The target is an integron gene cassette protein from bacteria, and the sequence modelled here may be only one domain of it. Integrons are genetic elements that capture and express mobile gene cassettes.

Target sequence: MFQLNVSDLLASYPGDSRELAFEGEVIPGYYPDITFTSPLDFTVKLIALDDGVEVVFESLQTEVQYEGNTHTISLSNVPRTFKELYDPIAPDDIKFIEKGNIDMKEILYEEILMAIL

The site combines a greasy patch with a good deal of charge. A helix near the target's C-terminus presents Tyr109, Leu113 and Met114 alongside Glu106, Glu110 and Glu111, with Leu117 just beyond it. Strands contribute Tyr66, Ser76, Val78 and Arg80, and loops add Asp33, the stretch from Pro88 to Asp93, and Lys95.

The binder is a nanobody, numbered sequentially along its chain.

Starting binder sequence: QVQLQESGGGLVQAGGSLRLSCAASGNTSGIYRMGWYRQAPGKERELVASILYDLLTKYADSVKGRFTISRDNAKNTVYLQMNSLKPEDTAVYYCAALGRLYDSDGTPTVTNYRYWGQGTQVTVSS

Co-folded model of the target and the binder:
Amino acid sequence: MFQLNVSDLLASYPGDSRELAFEGEVIPGYYPDITFTSPLDFTVKLIALDDGVEVVFESLQTEVQYEGNTHTISLSNVPRTFKELYDPIAPDDIKFIEKGNIDMKEILYEEILMAIL
Amino acid sequence: QVQLQESGGGLVQAGGSLRLSCAASGNTSGIYRMGWYRQAPGKERELVASILYDLLTKYADSVKGRFTISRDNAKNTVYLQMNSLKPEDTAVYYCAALGRLYDSDGTPTVTNYRYWGQGTQVTVSS
């Protein structure tokens, strides 16, 4: 599962949240240069904002091969922001909600690469 | 701190090409994303292109197929190759860099700080 619908969360009060856990996930297609050598396990907390959703990776655990090297990935409390309205000056790591959906595949790939490099 | 120095701007005829460069210096550890923004007279600054390390690129729709971003990690330098230039590409082009640092637990200790260059003028005459 790679997209999450957040329409109900967007309609709720700012500060309302949901927590989701994913175990043993494989995310093919966006990760041609990464080989998972252990399951991708992660927990996210989705928090309503006035103008979007904050996605907090409370934990993210995996092991990958990248360019012939093995990397153990262990991240905690990493925030990512999705805004409802496009803003051309927003920092490049700000993503945008599309038709009530957020794309988890893209931010996972970015976070794994940042942890390796 | 990080300093960004742009170069390569100038005056060019429509249909022409320019290559912009931006070199990062100072404490560049933690910089994971670099890119280019532009601001035309009377308009808001907008993203043109960005690159995560030397891997993942993103482009504004108005420049796709004409502009190419690349990065030399060894030199901490990002480039913007601008082909098939149009008068509407006329703007001041700003280099930007994003950084993040982590503690030993994998928790960000410094997140989402952004540095700006001084800008370089690109003028495309018809």

In the starting model, CDR2 supplied Leu52, Tyr53, Leu55 and Leu56 to the target's helix. Arg33 in CDR1 paired with the target's Glu110, and Arg100 in CDR3 paired with Glu111. Elsewhere in CDR3, Leu98 and Arg114 met the Pro88–Asp93 loop, while residues 105 to 107 hydrogen-bonded to Ser76. The effects on binding described here come from a calculation that scores the interface, and the structures from modelling; none was measured.

The first step combined two CDR3 mutations, L98Y and G106R. The pair was predicted to bind worse than the starting design, which remained the template. Leu98 had rested against the target's Pro91 and Asp93, and Tyr98 kept only Pro91. Gly106 had shared a backbone-to-backbone hydrogen bond with Ser76; Arg106 lost it and made only a faint contact with Ala115. Nearby hydrogen bonds from Asp105 and Thr107 to Ser76 went too. The loss of bonding at this strand probably contributed, but the two mutations cannot be separated.

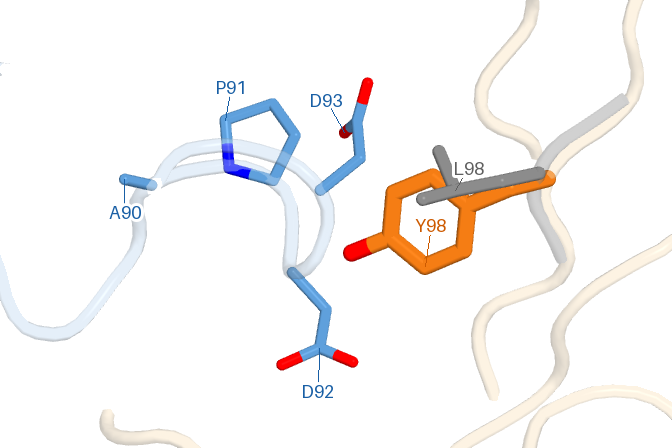
L98Y, with the old side chain in gray, the new one in orange, and the target's Ala90, Pro91, Asp92 and Asp93 in blue. These views use one predicted model apiece and draw its polar contacts as dashes; the description keeps to bonds found in a majority of the models.

Next came R114Q, near the end of CDR3. The calculation saw essentially no change, and the template stayed as it was. The Arg114 side chain had hydrogen-bonded to the backbone of the target's Ile89 and lain against Pro91. Gln114 gave up the hydrogen bond but kept Pro91, which suggests that the bond was worth little here.

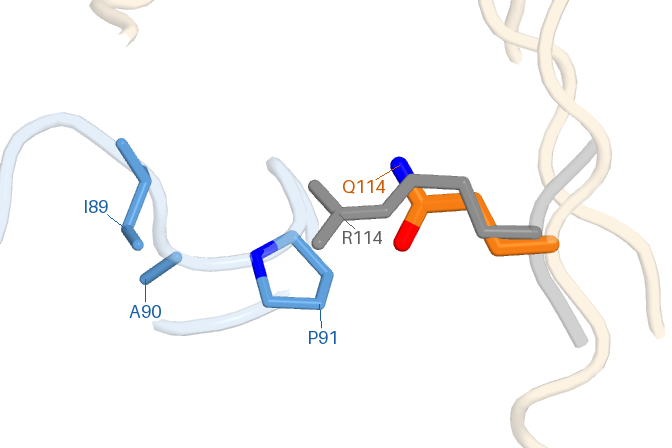
R114Q beside the target's Ile89, Ala90 and Pro91.

The third step was L55I, in CDR2. It was favored by the calculation and became the new template. Both side chains touched the target's Leu113, and the only other listed change was Lys58 drawing near Lys95, a pairing of like charges that would not be expected to help. The contacts therefore leave the gain unexplained.

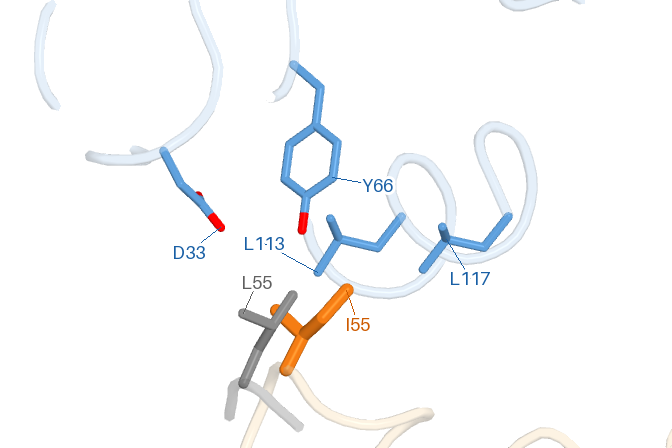
L55I beside the target's Asp33, Tyr66, Leu113 and Leu117.

Two CDR2 mutations followed together, Y53N and L56F. The pair was predicted to destabilize the complex by a large margin, so the L55I design remained the template. Tyr53 had lain against the target's Met114 and Leu117; Asn53 kept Leu117 and gained a hydrogen bond to Tyr66, but lost Met114. Phe56 stayed on Tyr109 and reached Glu106, giving up Leu113. Framework Tyr37 also came away from Ile89 and Ala90. A small polar side chain is probably a poor replacement for Tyr53 on this nonpolar surface, though Phe56 may share the blame.

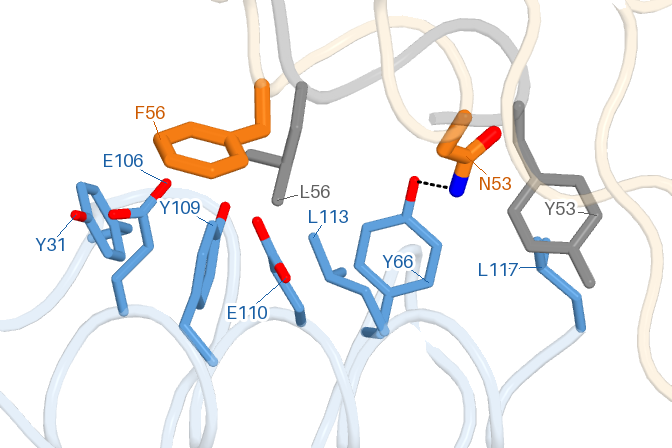
L56F and Y53N, with the target's Tyr31, Tyr66, Glu106, Tyr109, Glu110, Leu113 and Leu117.

Y53R then tested the same CDR2 position alone. It was disfavored by the calculation, and the template did not change. Arg53 held on to the target's Leu117 but not Met114. Farther away, Tyr37 lost Ile89 and Leu47 lost its backbone hydrogen bond with Pro88, while Ile55 gained contact with Tyr66. A likely reason is that a charged side chain is poorly suited to a spot lined by methionine and leucine.

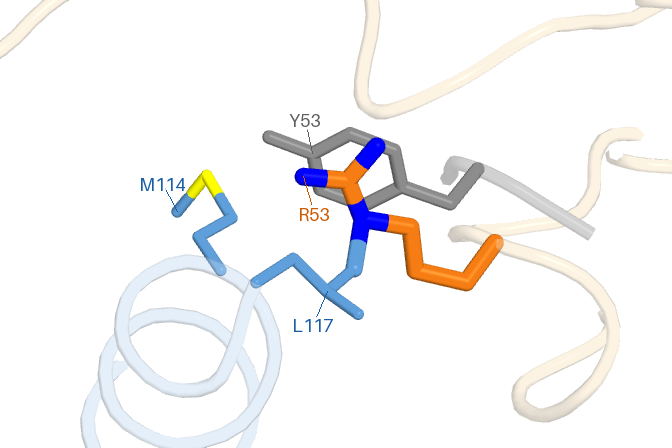
Y53R beside the target's Met114 and Leu117.

L56N, also in CDR2, was the next mutation. It was predicted to bind far worse, and the template was kept. Leu56 had sat against the target's Tyr109 and Leu113, whereas Asn56 could not be placed with confidence. Its polar amide is probably unwelcome beside those two residues.

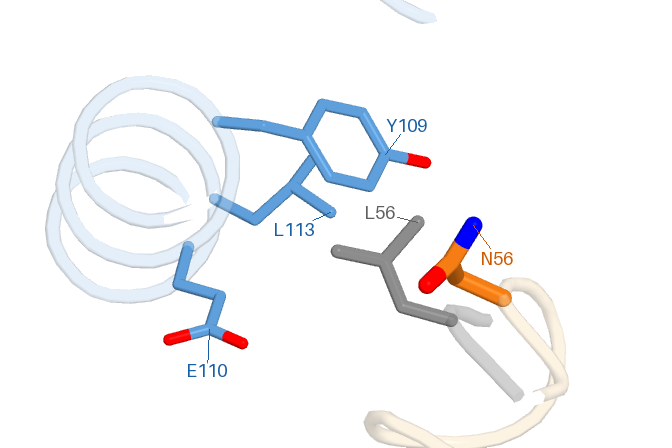
L56N near the target's Tyr109, Glu110 and Leu113.

The run then returned to the start of CDR3 with L98G. This mutation was strongly disfavored by the calculation, leaving the template in place. Leu98 had covered the target's Pro91 and Asp93; glycine has no side chain to do so, and its position was not modelled reliably. The missing nonpolar bulk is the simplest explanation.

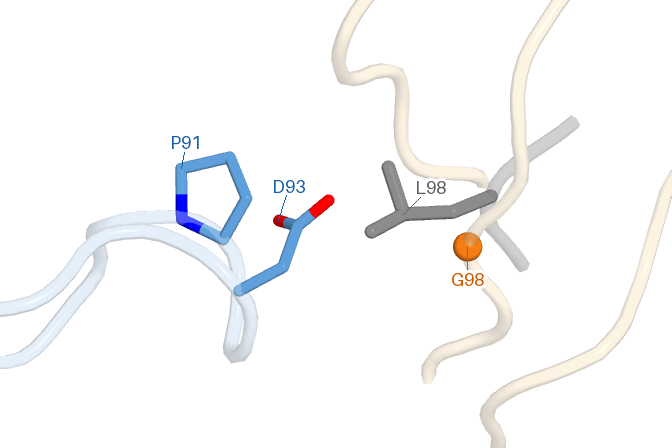
L98G near the target's Pro91 and Asp93.

L52F enlarged a CDR2 side chain facing the target's helix. The mutation was predicted to stabilize the complex and was carried forward as the new template. Leu52 had touched Glu110 and Leu113; Phe52 kept both and added Met114. Ile55 shifted from Leu113 to Tyr109, and Tyr37 and Arg45 lost their contacts with Ile89. The larger aromatic surface on the helix presumably outweighed those losses.

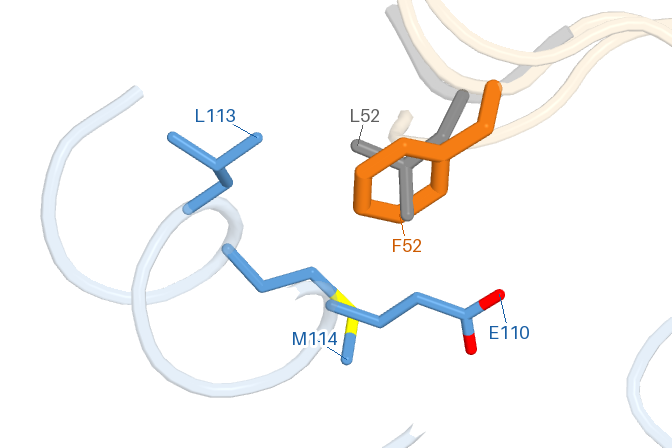
L52F against the target's Glu110, Leu113 and Met114.

On that template, Y53L replaced the CDR2 tyrosine with a smaller nonpolar residue. The result was predicted to bind far worse, so the L52F design stayed the template. Leu53 touched the target's Leu113 and Leu117 but no longer Met114, while Ser50 lost its packing against Asp92 and Ile55 its contact with Tyr109. Since leucine is itself greasy, the size or aromatic ring of tyrosine seems to matter here.

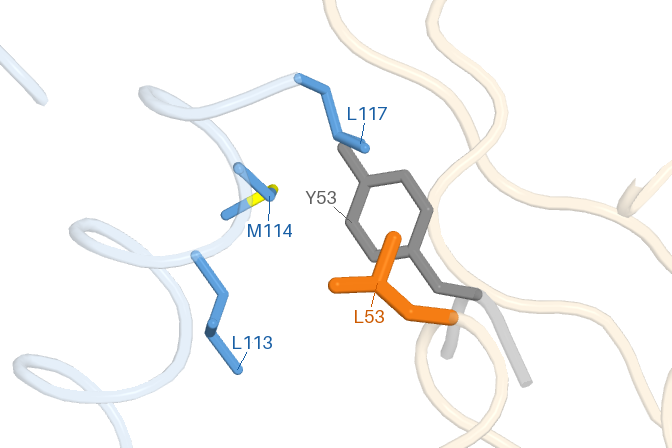
Y53L beside the target's Leu113, Met114 and Leu117.

L56F in CDR2 and L98I in CDR3 were tried together. The combination was disfavored by the calculation, and the template was unchanged. Phe56 exchanged the target's Tyr109 for Tyr31 and Leu113, and Ile98 kept the contact with Asp93 that Leu98 had made. Tyr102 gained a hydrogen bond to Glu111, but Ile55 lost Tyr109. These mixed changes do not show which mutation was responsible.

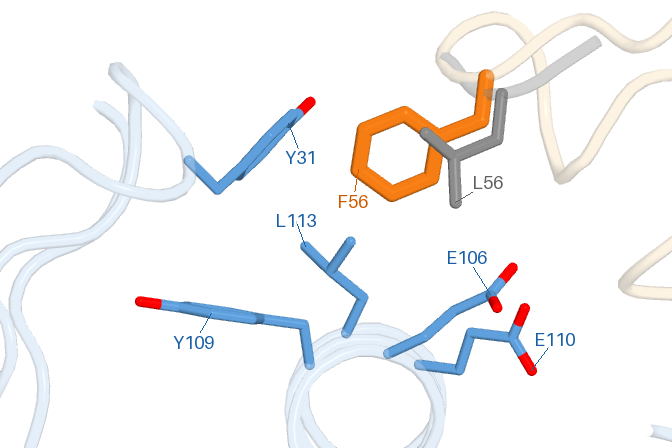
L56F with the target's Tyr31, Glu106, Tyr109, Glu110 and Leu113.

F52R put a positive charge at the CDR2 position that now held phenylalanine. The complex was predicted to be greatly destabilized, and the template was retained. Phe52 had covered the target's Glu110, Leu113 and Met114, but Arg52 had no reliable placement. Glu110 might look like a natural partner for arginine, yet the neighboring leucine and methionine probably make a charge costly here.

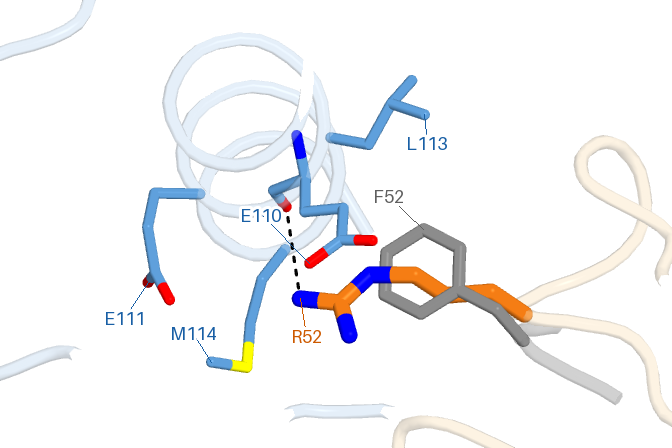
F52R near the target's Glu110, Glu111, Leu113 and Met114.

I55T changed the CDR2 isoleucine to a more polar residue. It was predicted to bind worse than the template, which was kept. Both side chains touched the target's Tyr109, but Thr107, over in CDR3, lost its hydrogen bond to Ser76. Threonine's lower greasiness may account for part of the loss.

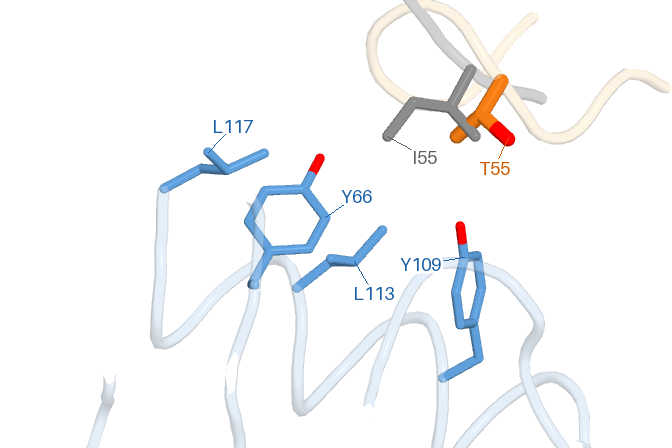
I55T with the target's Tyr66, Tyr109, Leu113 and Leu117.

R114D reversed the charge at a CDR3 position already tested with glutamine. The calculation scored it about level with the template, which stayed the same. In this model Arg114 lay on the target's Pro91 and formed a salt bridge with Asp93, while Asp114 made no lasting contact. Losing even a salt bridge cost little, so this side chain appears to contribute only modestly.

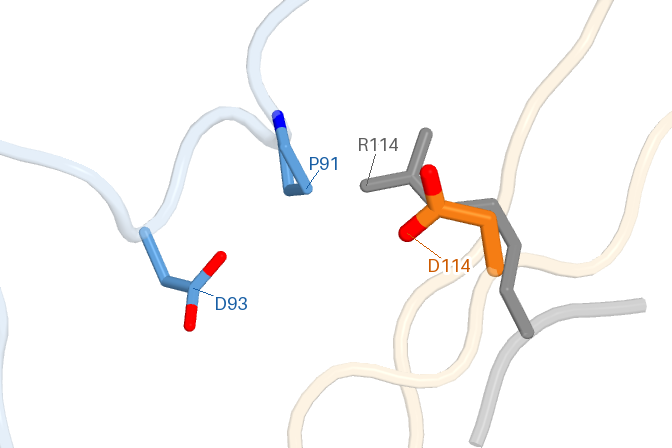
R114D near the target's Pro91 and Asp93.

Y53G removed the CDR2 tyrosine side chain altogether. It was heavily disfavored by the calculation, and the template was not replaced. The contacts with the target's Met114 and Leu117 disappeared, and Gly53 could not be positioned with confidence. The loss of the whole aromatic side chain is the probable cause.

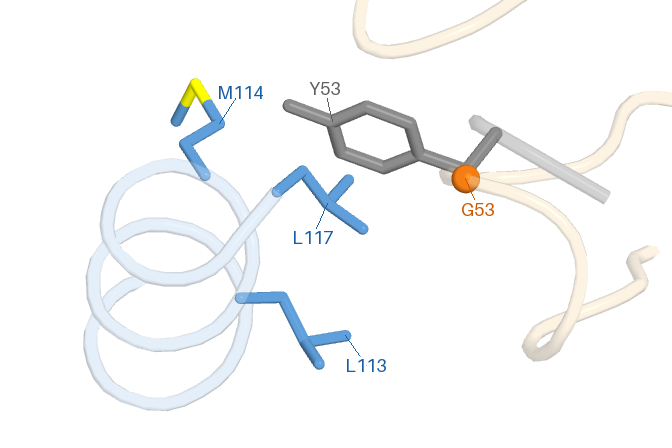
Y53G near the target's Leu113, Met114 and Leu117.

The next step paired R33Y in CDR1 with L56A in CDR2. Together they were predicted to bind better, and the double mutant became the new template. Arg33 had formed a salt bridge with the target's Glu110 while sitting near two positive residues, Arg80 and Lys95. Tyr33 packed against Asp92 and Glu110 and hydrogen-bonded to Glu110 and Lys95. Ala56 gave up Leu56's contact with Tyr109, and Tyr32 gained packing and a hydrogen bond at Asp93. Relief from like-charge repulsion at position 33 is a plausible benefit, but the share owed to each mutation is unknown.

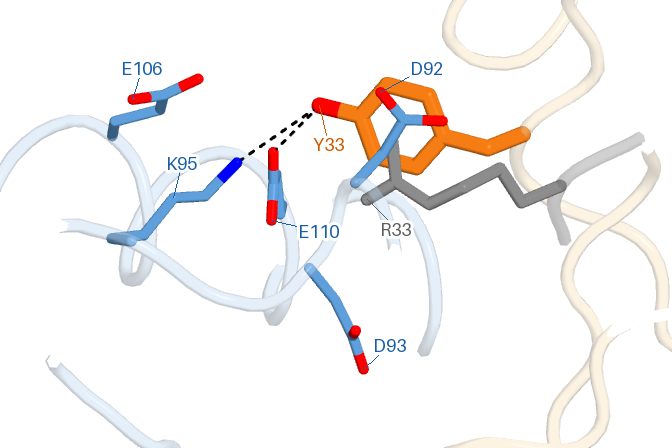
R33Y beside the target's Asp92, Asp93, Lys95, Glu106 and Glu110.

Y53L returned on this template, now joined by R114E in CDR3. The pair was predicted to bind far worse, and the template held. Leu53 kept the target's Leu117 but lost Met114. Arg114 had hydrogen-bonded to the backbone of Ile89 and Ala90 and packed on Pro91; Glu114 only grazed Pro91. Tyr32 also lost Asp93. Losing tyrosine's larger aromatic surface may again have hurt, although this step alone cannot assign the effect.

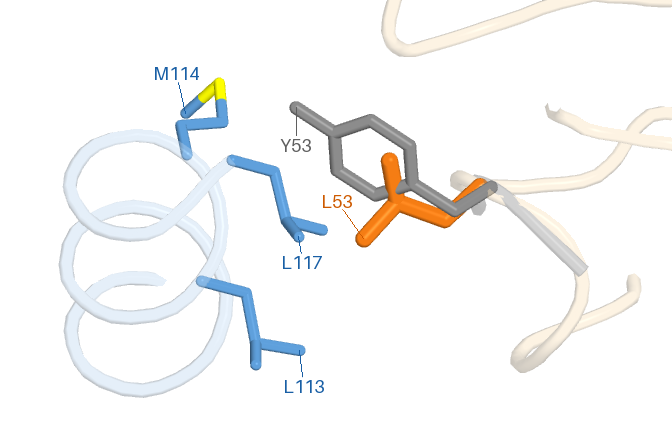
Y53L, from the step that also carried R114E, with the target's Leu113, Met114 and Leu117.

Finally, Y53L was tested by itself on the same template. It too was predicted to destabilize the complex severely, and the template stood. Leu53 again reached the target's Leu117 without Met114, while Ala56 gained contact with Tyr31. Y53L alone was thus enough for a large predicted loss, with no need to invoke R114E.

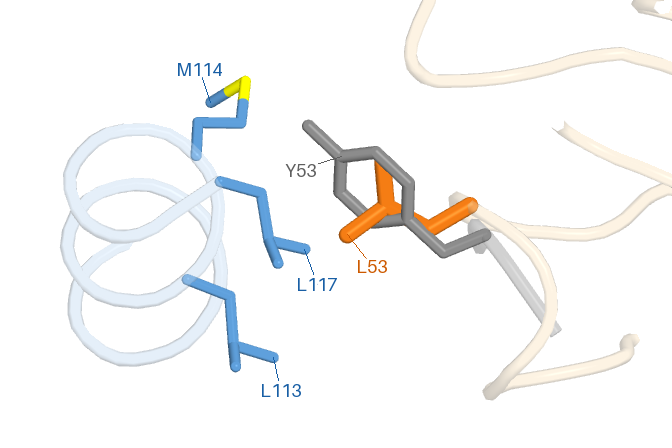
Y53L alone, with the target's Leu113, Met114 and Leu117.

The best design overall was therefore the one carrying L55I, L52F, R33Y and L56A. It was predicted to bind far better than the starting design, though confidence in its modelled interface is only moderate.

Final binder sequence: QVQLQESGGGLVQAGGSLRLSCAASGNTSGIYYMGWYRQAPGKERELVASIFYDIATKYADSVKGRFTISRDNAKNTVYLQMNSLKPEDTAVYYCAALGRLYDSDGTPTVTNYRYWGQGTQVTVSS

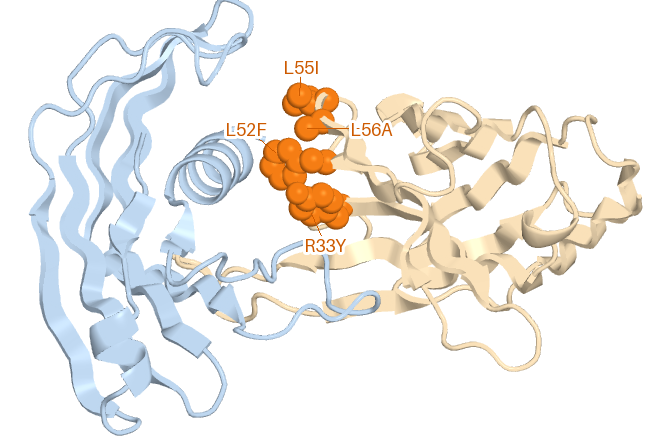
The whole final complex, with the target in pale blue, the binder in pale orange, and the side chains that differ from the start as orange spheres.

What the predictions favor, then, is a greasy, partly aromatic CDR2 against the target's C-terminal helix. Position 53 is the clearest requirement: tyrosine spans Met114 and Leu117, and leucine, arginine and glycine were each worse on their own, as was asparagine alongside L56F. Position 52 favors phenylalanine over leucine and rejects arginine. Position 55 prefers isoleucine to leucine or threonine, for reasons the contacts only partly suggest. At position 56, asparagine should be avoided; alanine was accepted together with R33Y, and phenylalanine appeared only in losing pairs.

Around the charged rim, tyrosine at position 33 looks well suited to Asp92, Lys95 and Glu110, with the caveat that it arrived with L56A. At position 98, a nonpolar side chain such as leucine is favored beside Pro91 and Asp93. Glycine there was costly, while tyrosine and isoleucine were tried only in combinations that did worse. Position 114 is forgiving, since glutamine and aspartate each changed little. The main things to avoid are polar, charged or missing side chains where CDR2 meets Leu113, Met114 and Leu117. Arg100, which pairs with Glu111 in the final model, was never varied, so its importance remains untested.